# Shaping a minibinder against TonB

One serine stands out on a helix of our target, the energy transducer TonB from Betaproteobacteria: both its backbone and its side chain form hydrogen bonds with the starting design, an 80-residue minibinder.

Target: MPAQTRAPAVVAEAAPQTVPAVAATASVAPAEAAPPVRPQGDVLAAYRQHLTELFARGYEYPRIAALRGWEGEVRLRLKVARRGNLLGIALDRSSGFDVLDQHAQSLLSSYGDLPPLPEALEASEIQVIVPINYKLRKTT

Starting binder: SSAAAEALYDAIERAVEALLRLMRRERRRLGRRGRNVYRNFRRIFENFRRARREGRVSEEATRNVLNQYKISLFFMLENQ

Backbone model:
């Protein structure tokens, strides 16, 4: 039973994609007035995916949760301003274990400033939901 | 009422200020991650105080500062 890329590092539910559809800009026709505008939903989705991948790194599992074998997904609602500054963190969906929920929020808050919002995104602030998965790696 | 709301906001500010003072004194021990938590907490608190000075405290602003208080307290407990 190998530990696959399913470790929390890989992005939980969605295979997050940090790469926006940049191909449109790389091969765009000459635009004299304004560059092509991506749909706001696509730009937001790309940013959300970028955040998900950013947080999908190895991190210390909460000690008590590891001892108890607790696993689950925490969904956090983040409010992020244009320059990547975090304006708020809230629990959107509990993993079912308070220790995991609190650890996820502390992890995000300890990260510092997030990546700036993409220039193509028109809003000066957004709210995004980011999943954080806690899965114990089994000994082979 | 307005008086009850102001009393609540006073209590929130006192609690947050006490925790921020503790975190500032522990800054060296808490390391880079702790300094990031501290900075985020200060930013969210300043937003709350600005909203209060402008007479426009929202439910969201109150929730944000209370949530960050919990996050910061949990961080301190985890990093003893």
């Amino acid at each position: 039973m190998p530990a696959q890329t399913r470790a929390p590092a890989v992005v939980a539910e969605a295979a997050p994609q940090t790469v926006p559809a940049v191909a449109a800009t790389a091969s765009v026709a000459p635009a004299e007035a304004a560059p092509p505008v991506r749909p706001q939903g696509d730009v937001l989705a790309a940013y959300r995916q970028h955040l998900t991948e950013l947080f999908a790194r190895g991190y210390e599992y909460p000690r008590i949760a590891a001892l108890r074998g607790w696993e689950g997904e925490v969904r956090l609602r983040l409010k992020v301003a244009r320059r990547g500054n975090l304006l708020g963190i809230a629990l959107d969906r509990s993993s079912g274990f308070d220790v995991l929920d609190q650890h996820a929020q502390s992890l995000l808050s300890s990260y510092g400033d997030l990546p700036p919002l993409p220039e193509a995104l028109e809003a000066s602030e957004i709210q995004v939901i980011v999943p954080i998965n806690y899965k114990l790696r089994k000994t082979t | 009422s307005s008086a009850a709301a102001e009393a609540l906001y006073d209590a929130i500010e006192r609690a947050v200020e006490a925790l921020l003072r503790l975190m500032r004194r522990e800054r060296r021990r808490l390391g880079r991650r702790g300094r990031n938590v501290y900075r985020n907490f200060r930013r969210i608190f300043e937003n709350f105080r600005r909203a209060r000075r402008e007479g426009r405290v929202s439910e969201e602003a109150t929730r944000n500062v209370l949530n960050q208080y919990k996050i910061s307290l949990f961080f301190m407990l985890e990093n003893q």

That serine is TonB Ser109. Target residues are marked TonB throughout; all others are the binder's. Every structure and binding outcome here is a computer prediction, not a measurement. Each step mutates the incumbent, the best design so far, and only a winner's mutations carry forward.

## Step 1

Problem: Asn40, on binder helix 2, touches TonB Leu86 and hydrogen-bonds to the TonB Ser109 backbone. Phe74, on helix 3, rests against TonB Gln102 and Ser106. Claim: Asn40Asp with Phe74Leu improves binding. Agree or disagree?

Solution: Disagree; predicted binding is far worse. Asp40 trades the backbone bond for one to the serine's side chain, and Leu74 loses TonB Ser106. Either could be costly.

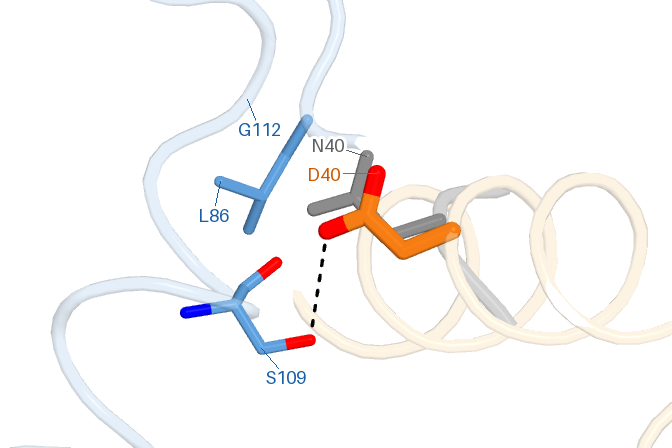
Asn40Asp, old side chain gray and new orange, with TonB Leu86, Ser109 and Gly112 in blue. Dashes in these pictures mark polar contacts in a single prediction; the text counts only contacts that most of the models share.

## Step 2

Problem: Arg33 hydrogen-bonds to TonB Ser110, and Phe74 lies on the same target helix. How would a binder carrying Arg33Met and Phe74Pro fare?

Solution: Likely far worse than the incumbent. Met33 touches the serine without bonding, and Pro74 makes no lasting contact. Proline may also distort helix 3.

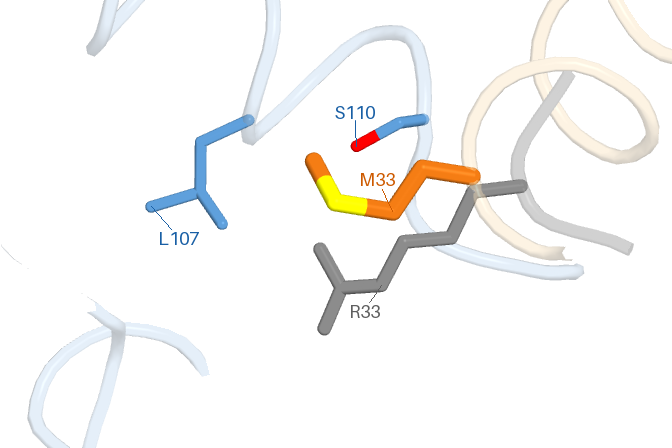
Arg33Met beside TonB Leu107 and Ser110.

## Step 3

Problem: Arg33 and Asn40 bond to TonB Ser110 and Ser109, respectively. How would you rate Arg33Ile with Asn40His?

Solution: Very harmful, most likely. The binder cannot be placed reliably, so losing those bonds is only a plausible explanation.

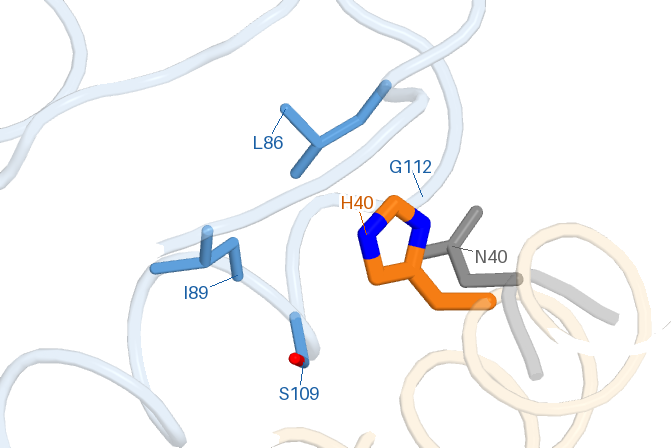
Asn40His among TonB Leu86, Ile89, Ser109 and Gly112.

## Step 4

Problem: Ile71 sits against TonB Ile89 and Gln105, and Arg33 against TonB Ser110. Is Arg33Ile with Ile71Trp harmful or helpful?

Solution: Predicted to be very harmful, with no trustworthy binding geometry. Isoleucine cannot supply arginine's hydrogen bond, and tryptophan may be too bulky.

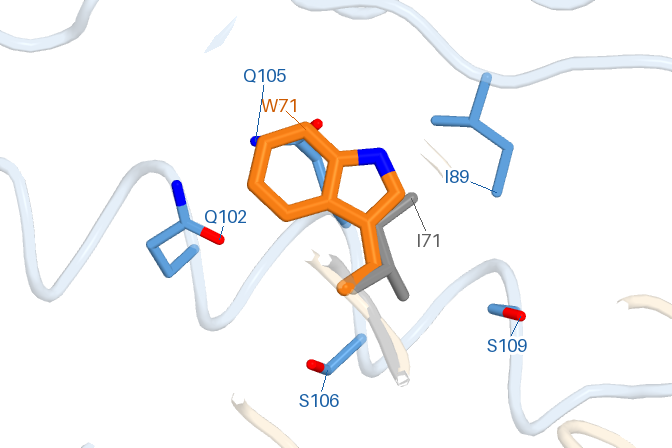
Ile71Trp, overlaid on the earlier pose, near TonB Ile89 and Gln105.

## Step 5

Problem: Val37 touches TonB Ser109 and Ser110; Ile44 leans on TonB Leu87. Claim: Val37Ala with Ile44Leu makes a better binder. Do you agree?

Solution: Disagree; modelled binding is worse. Ala37 reaches only TonB Ser110, and Leu44 merely grazes TonB Leu87 and Gly88. Packing on TonB Asn85 and Leu86 also disappears, suggesting a looser fit for helix 2.

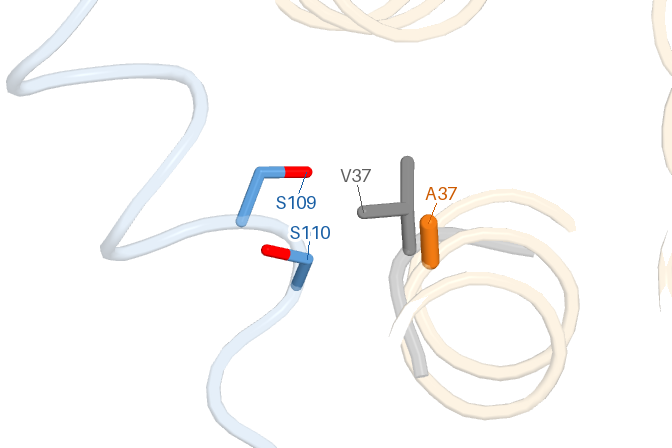
Val37Ala beside TonB Ser109 and Ser110.

## Step 6

Problem: Asn64 brushes TonB Lys79, Leu87 and Gly88; Phe74 meets TonB Gln102 and Ser106. Were the binder to carry Asn64Arg and Phe74Leu, how would it fare?

Solution: Likely far worse. Arg64 presses against TonB Lys79, where like charges probably repel, and Leu74 again loses TonB Ser106.

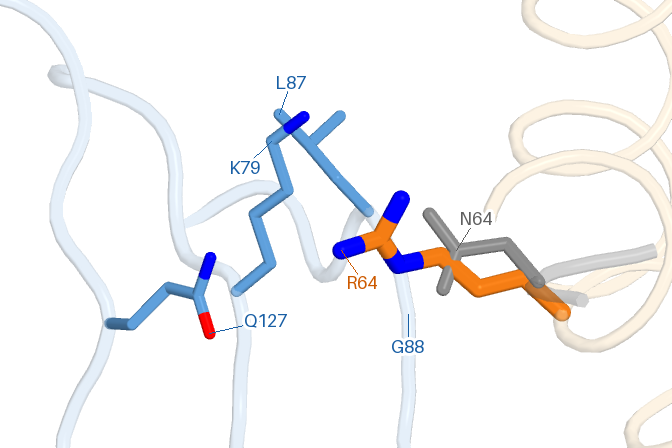
Asn64Arg with TonB Lys79, Leu87, Gly88 and Gln127.

## Step 7

Problem: Glu60 forms a salt bridge with TonB Lys79 and a hydrogen bond with TonB Gln127; Phe74 touches TonB Gln102 and Ser106. How do Glu60Leu and Phe74Tyr rate?

Solution: Harmful, most likely. Tyr74 keeps its neighbours and adds TonB His103, but Leu60 disengages. The lost polar contacts may outweigh the added packing.

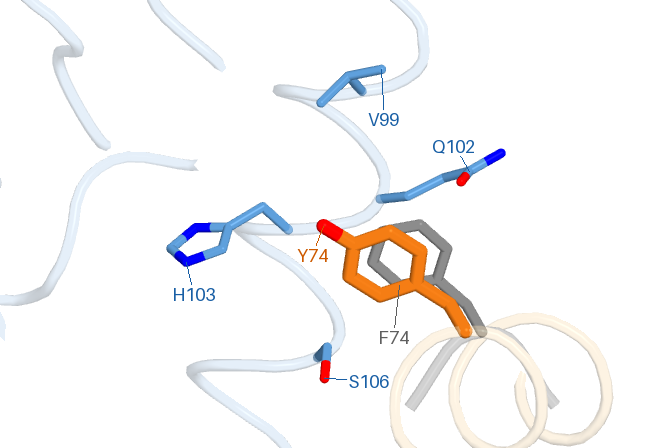
Phe74Tyr with TonB Val99, Gln102, His103 and Ser106.

## Step 8

Problem: Asn47 grazes TonB Leu87, and Gln68 hydrogen-bonds to TonB Ser109. Is Asn47Asp with Gln68Thr harmful or helpful?

Solution: Helpful, by prediction, and both mutations enter the incumbent. Asp47 still only grazes, and Thr68 leaves the interface. Yet Asn40 gains a bond to the TonB Ser109 side chain, Asn64 bonds to the TonB Leu87 backbone, and Ile71 reaches TonB Ser106, while contacts with TonB Asn85 and Gln127 lapse. Perhaps the shorter threonine lets its neighbours settle, though neither mutation is tested alone.

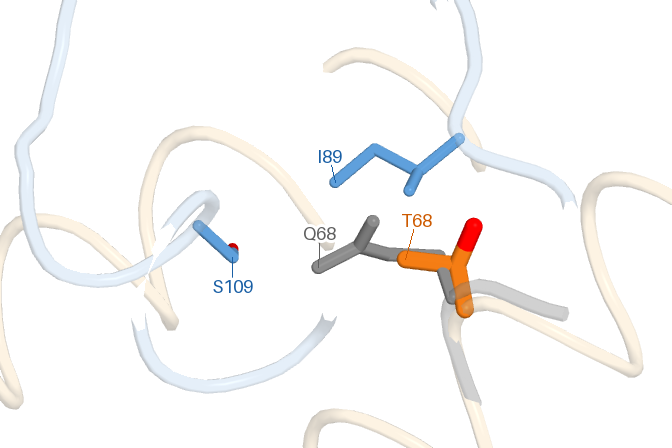
Gln68Thr near TonB Ile89 and Ser109.

## Step 9

Problem: Neither Val65 nor Tyr69 consistently touches TonB. Claim: Val65Thr with Tyr69Phe beats the new incumbent. Agree or disagree?

Solution: Disagree; computed binding is worse. The replacements also stay off the target, but Asn40 loses TonB Leu86 and its bond to the TonB Ser109 side chain. The effect seems indirect.

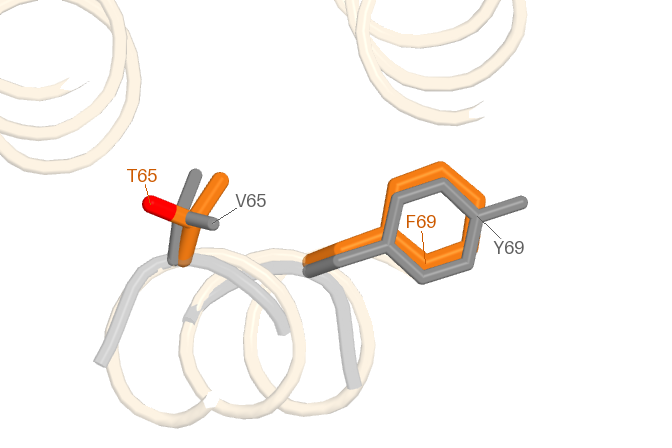
Val65Thr and Tyr69Phe, with no TonB residue close enough to draw.

## Step 10

Problem: Asn64 now bonds to the TonB Leu87 backbone, while Val65 lies off the interface. How would Asn64Arg with Val65Thr fare?

Solution: Likely far worse. Arg64 only skims that leucine, and Arg43 loses its salt bridge to TonB Asp113. Arginine is probably too long to reproduce asparagine's bond.

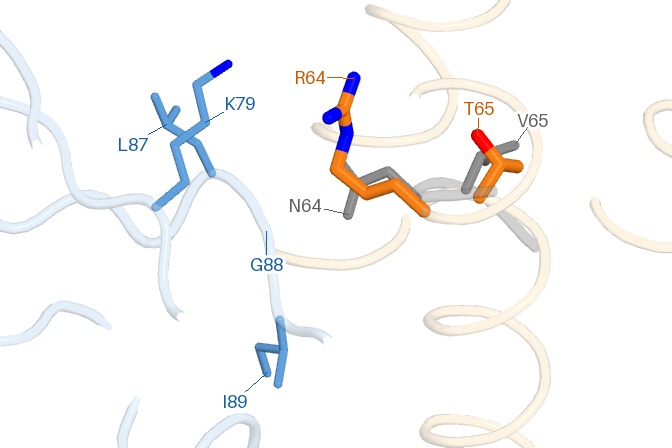
Asn64Arg and Val65Thr with TonB Lys79, Leu87, Gly88 and Ile89.

## Step 11

Problem: With Asn64 holding that backbone and Tyr69 lacking a target partner, how would you rate Asn64Arg plus Tyr69Phe?

Solution: Very harmful, most likely. Arg64 finds no stable partner, and Asn40, Ile44 and Ile71 lose TonB Leu86, Leu87 and Ile89, respectively. The binder appears to loosen along this stretch.

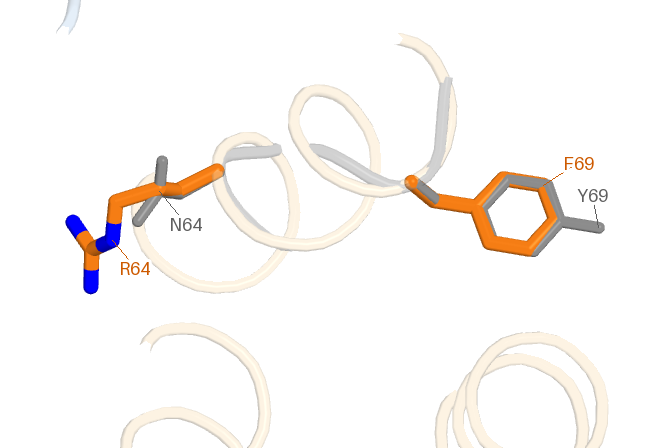
Asn64Arg and Tyr69Phe, the old binder overlaid on the new pose, with no TonB residue near enough to draw.

## Step 12

Problem: Ala51 has no regular target contact; Asn64 bonds to TonB Leu87. Does Ala51Leu with Asn64Arg harm or help the complex?

Solution: Severe harm is predicted. Neither replacement engages, packing on TonB Leu86 and Leu87 goes, and Asn67 loses its bond to the TonB Ile89 backbone. Suspicion falls on the recurring arginine.

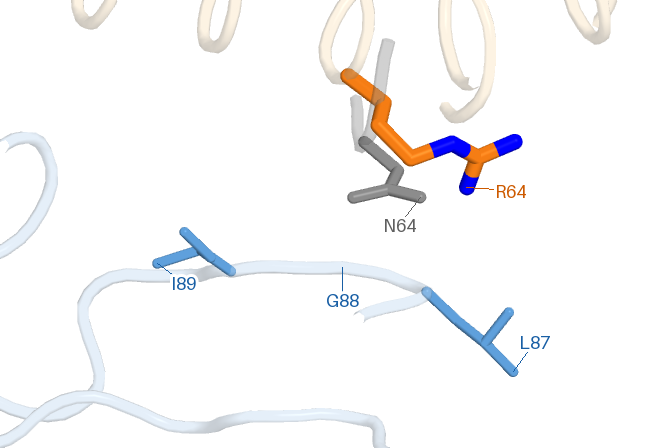
Asn64Arg with TonB Leu87, Gly88 and Ile89.

## Step 13

Problem: Ile44 and Asn64 both contact TonB Leu87. Claim: Ile44Phe with Asn64Arg binds better. Agree or disagree?

Solution: Disagree; it is expected to bind worse. Arg64 is disengaged and Asn40 loses TonB Leu86, but Phe44 spreads across TonB Leu87, Gly88 and Ile89. That may explain a milder setback than in the other Arg64 variants.

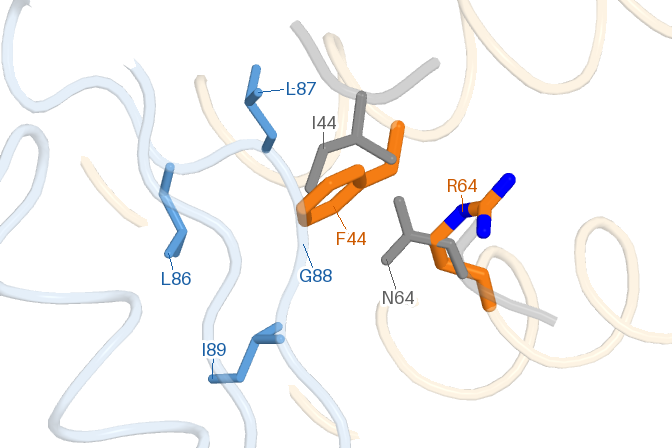
Ile44Phe and Asn64Arg along TonB Leu86 to Ile89.

## Step 14

Problem: Val37 touches TonB Ser109 and Ser110, and Arg43 pairs with TonB Asp113. How would the binder fare with Val37Phe and Arg43Val?

Solution: Likely far worse. Phe37 keeps the serines, Val43 brushes TonB Leu87, and Arg39 takes over the salt bridge. Despite new hydrogen bonds elsewhere, Asn40 loses TonB Leu86 and its bond to the TonB Ser109 side chain, and Ile71 loses TonB Ile89. The ring may be displacing its neighbours.

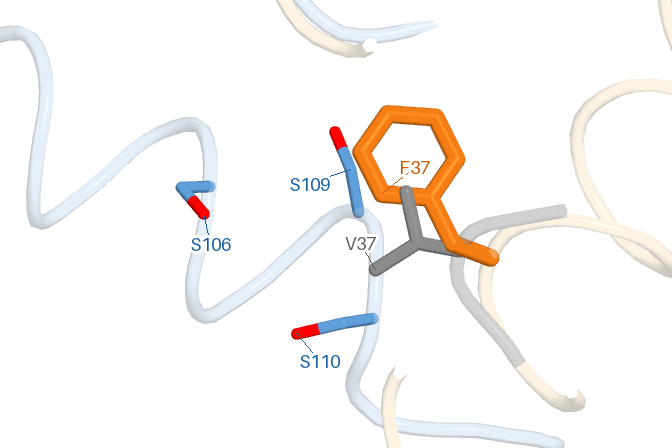
Val37Phe beside TonB Ser106, Ser109 and Ser110.

## Step 15

Problem: Asn40 bonds to both backbone and side chain of TonB Ser109, which Val37 also touches. How do Val37Ala and Asn40Lys rate?

Solution: Very harmful, most likely. Ala37 loses that serine; Lys40 touches it but bonds to the TonB Tyr111 backbone instead. Asn67 also loses a bond to TonB Gln105. Lysine probably cannot replace a short amide that both donates and accepts hydrogen bonds.

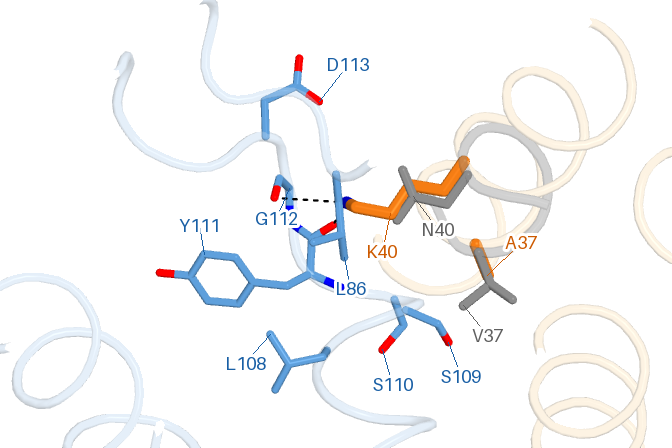
Asn40Lys and Val37Ala with TonB Leu86, Ser109, Ser110 and Tyr111.

## Step 16

Problem: Arg33 and Asn36 hydrogen-bond to TonB Ser110, and Asn36 also lies against TonB Tyr111 and Gly112. Is Arg33Tyr with Asn36His harmful or helpful?

Solution: Very harmful in the prediction, which yields no dependable pose. Rings may fit poorly at this helix end, but there are no contacts to confirm it.

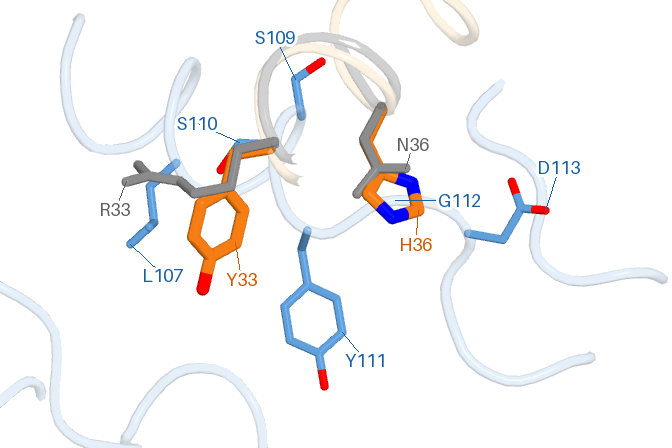
Arg33Tyr and Asn36His, overlaid on the earlier pose, near TonB Ser110, Tyr111 and Gly112.

## Step 17

Problem: Lys70 skims TonB Gln102; Ile71 contacts TonB Ile89, Gln105 and Ser106. Claim: Lys70Arg with Ile71Tyr beats the incumbent. Agree or disagree?

Solution: Agree; predicted binding is better, and both mutations stay. Arg70 forms a salt bridge with TonB Asp98, and Tyr71 adds TonB Ser109 to isoleucine's partners. Phe74 gains TonB Val99 and yields TonB Ser106 to Phe75, while Asn40 loses TonB Leu86. Charge pairing and broader packing may both contribute.

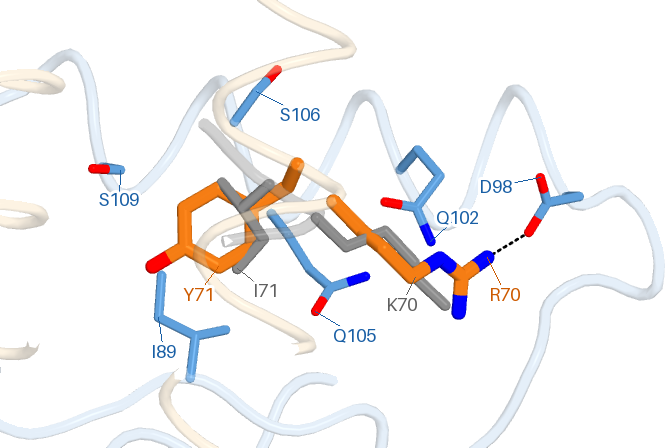
Ile71Tyr and Lys70Arg with TonB Ile89, Asp98, Gln105, Ser106 and Ser109.

## What TonB asks of a binder

The best design carries Asn47Asp, Gln68Thr, Lys70Arg and Ile71Tyr. It is predicted to bind far better than the start, with a confidently modelled interface.

Final binder: SSAAAEALYDAIERAVEALLRLMRRERRRLGRRGRNVYRNFRRIFEDFRRARREGRVSEEATRNVLNTYRYSLFFMLENQ

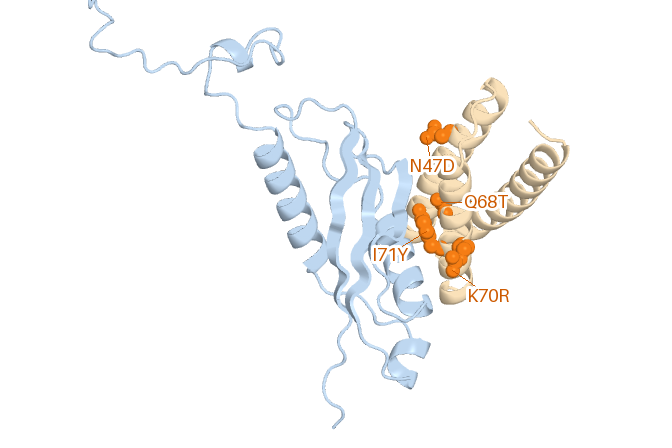
The final complex, TonB pale blue and binder pale orange, with side chains changed from the start as orange spheres.

Because mutations come in pairs, single-position lessons are inferences. The predictions favor short amides bonded to the target's backbone: Asn36, Asn40, Asn64 and Asn67 against TonB Ser110, Ser109, Leu87 and Ile89, respectively. On helix 2, they favor Arg33 and compact Val37 beside the serines, Arg43 opposite TonB Asp113, and hydrophobic Ile44 on TonB Leu87. On helix 3, they favor Glu60, a small residue at 68, Arg70 opposite TonB Asp98, and aromatic Tyr71, Phe74 and Phe75 along the target helix.

They disfavor variants with arginine at 64, replacements for Arg33 or Asn40, alanine or phenylalanine at 37, and leucine or proline at 74.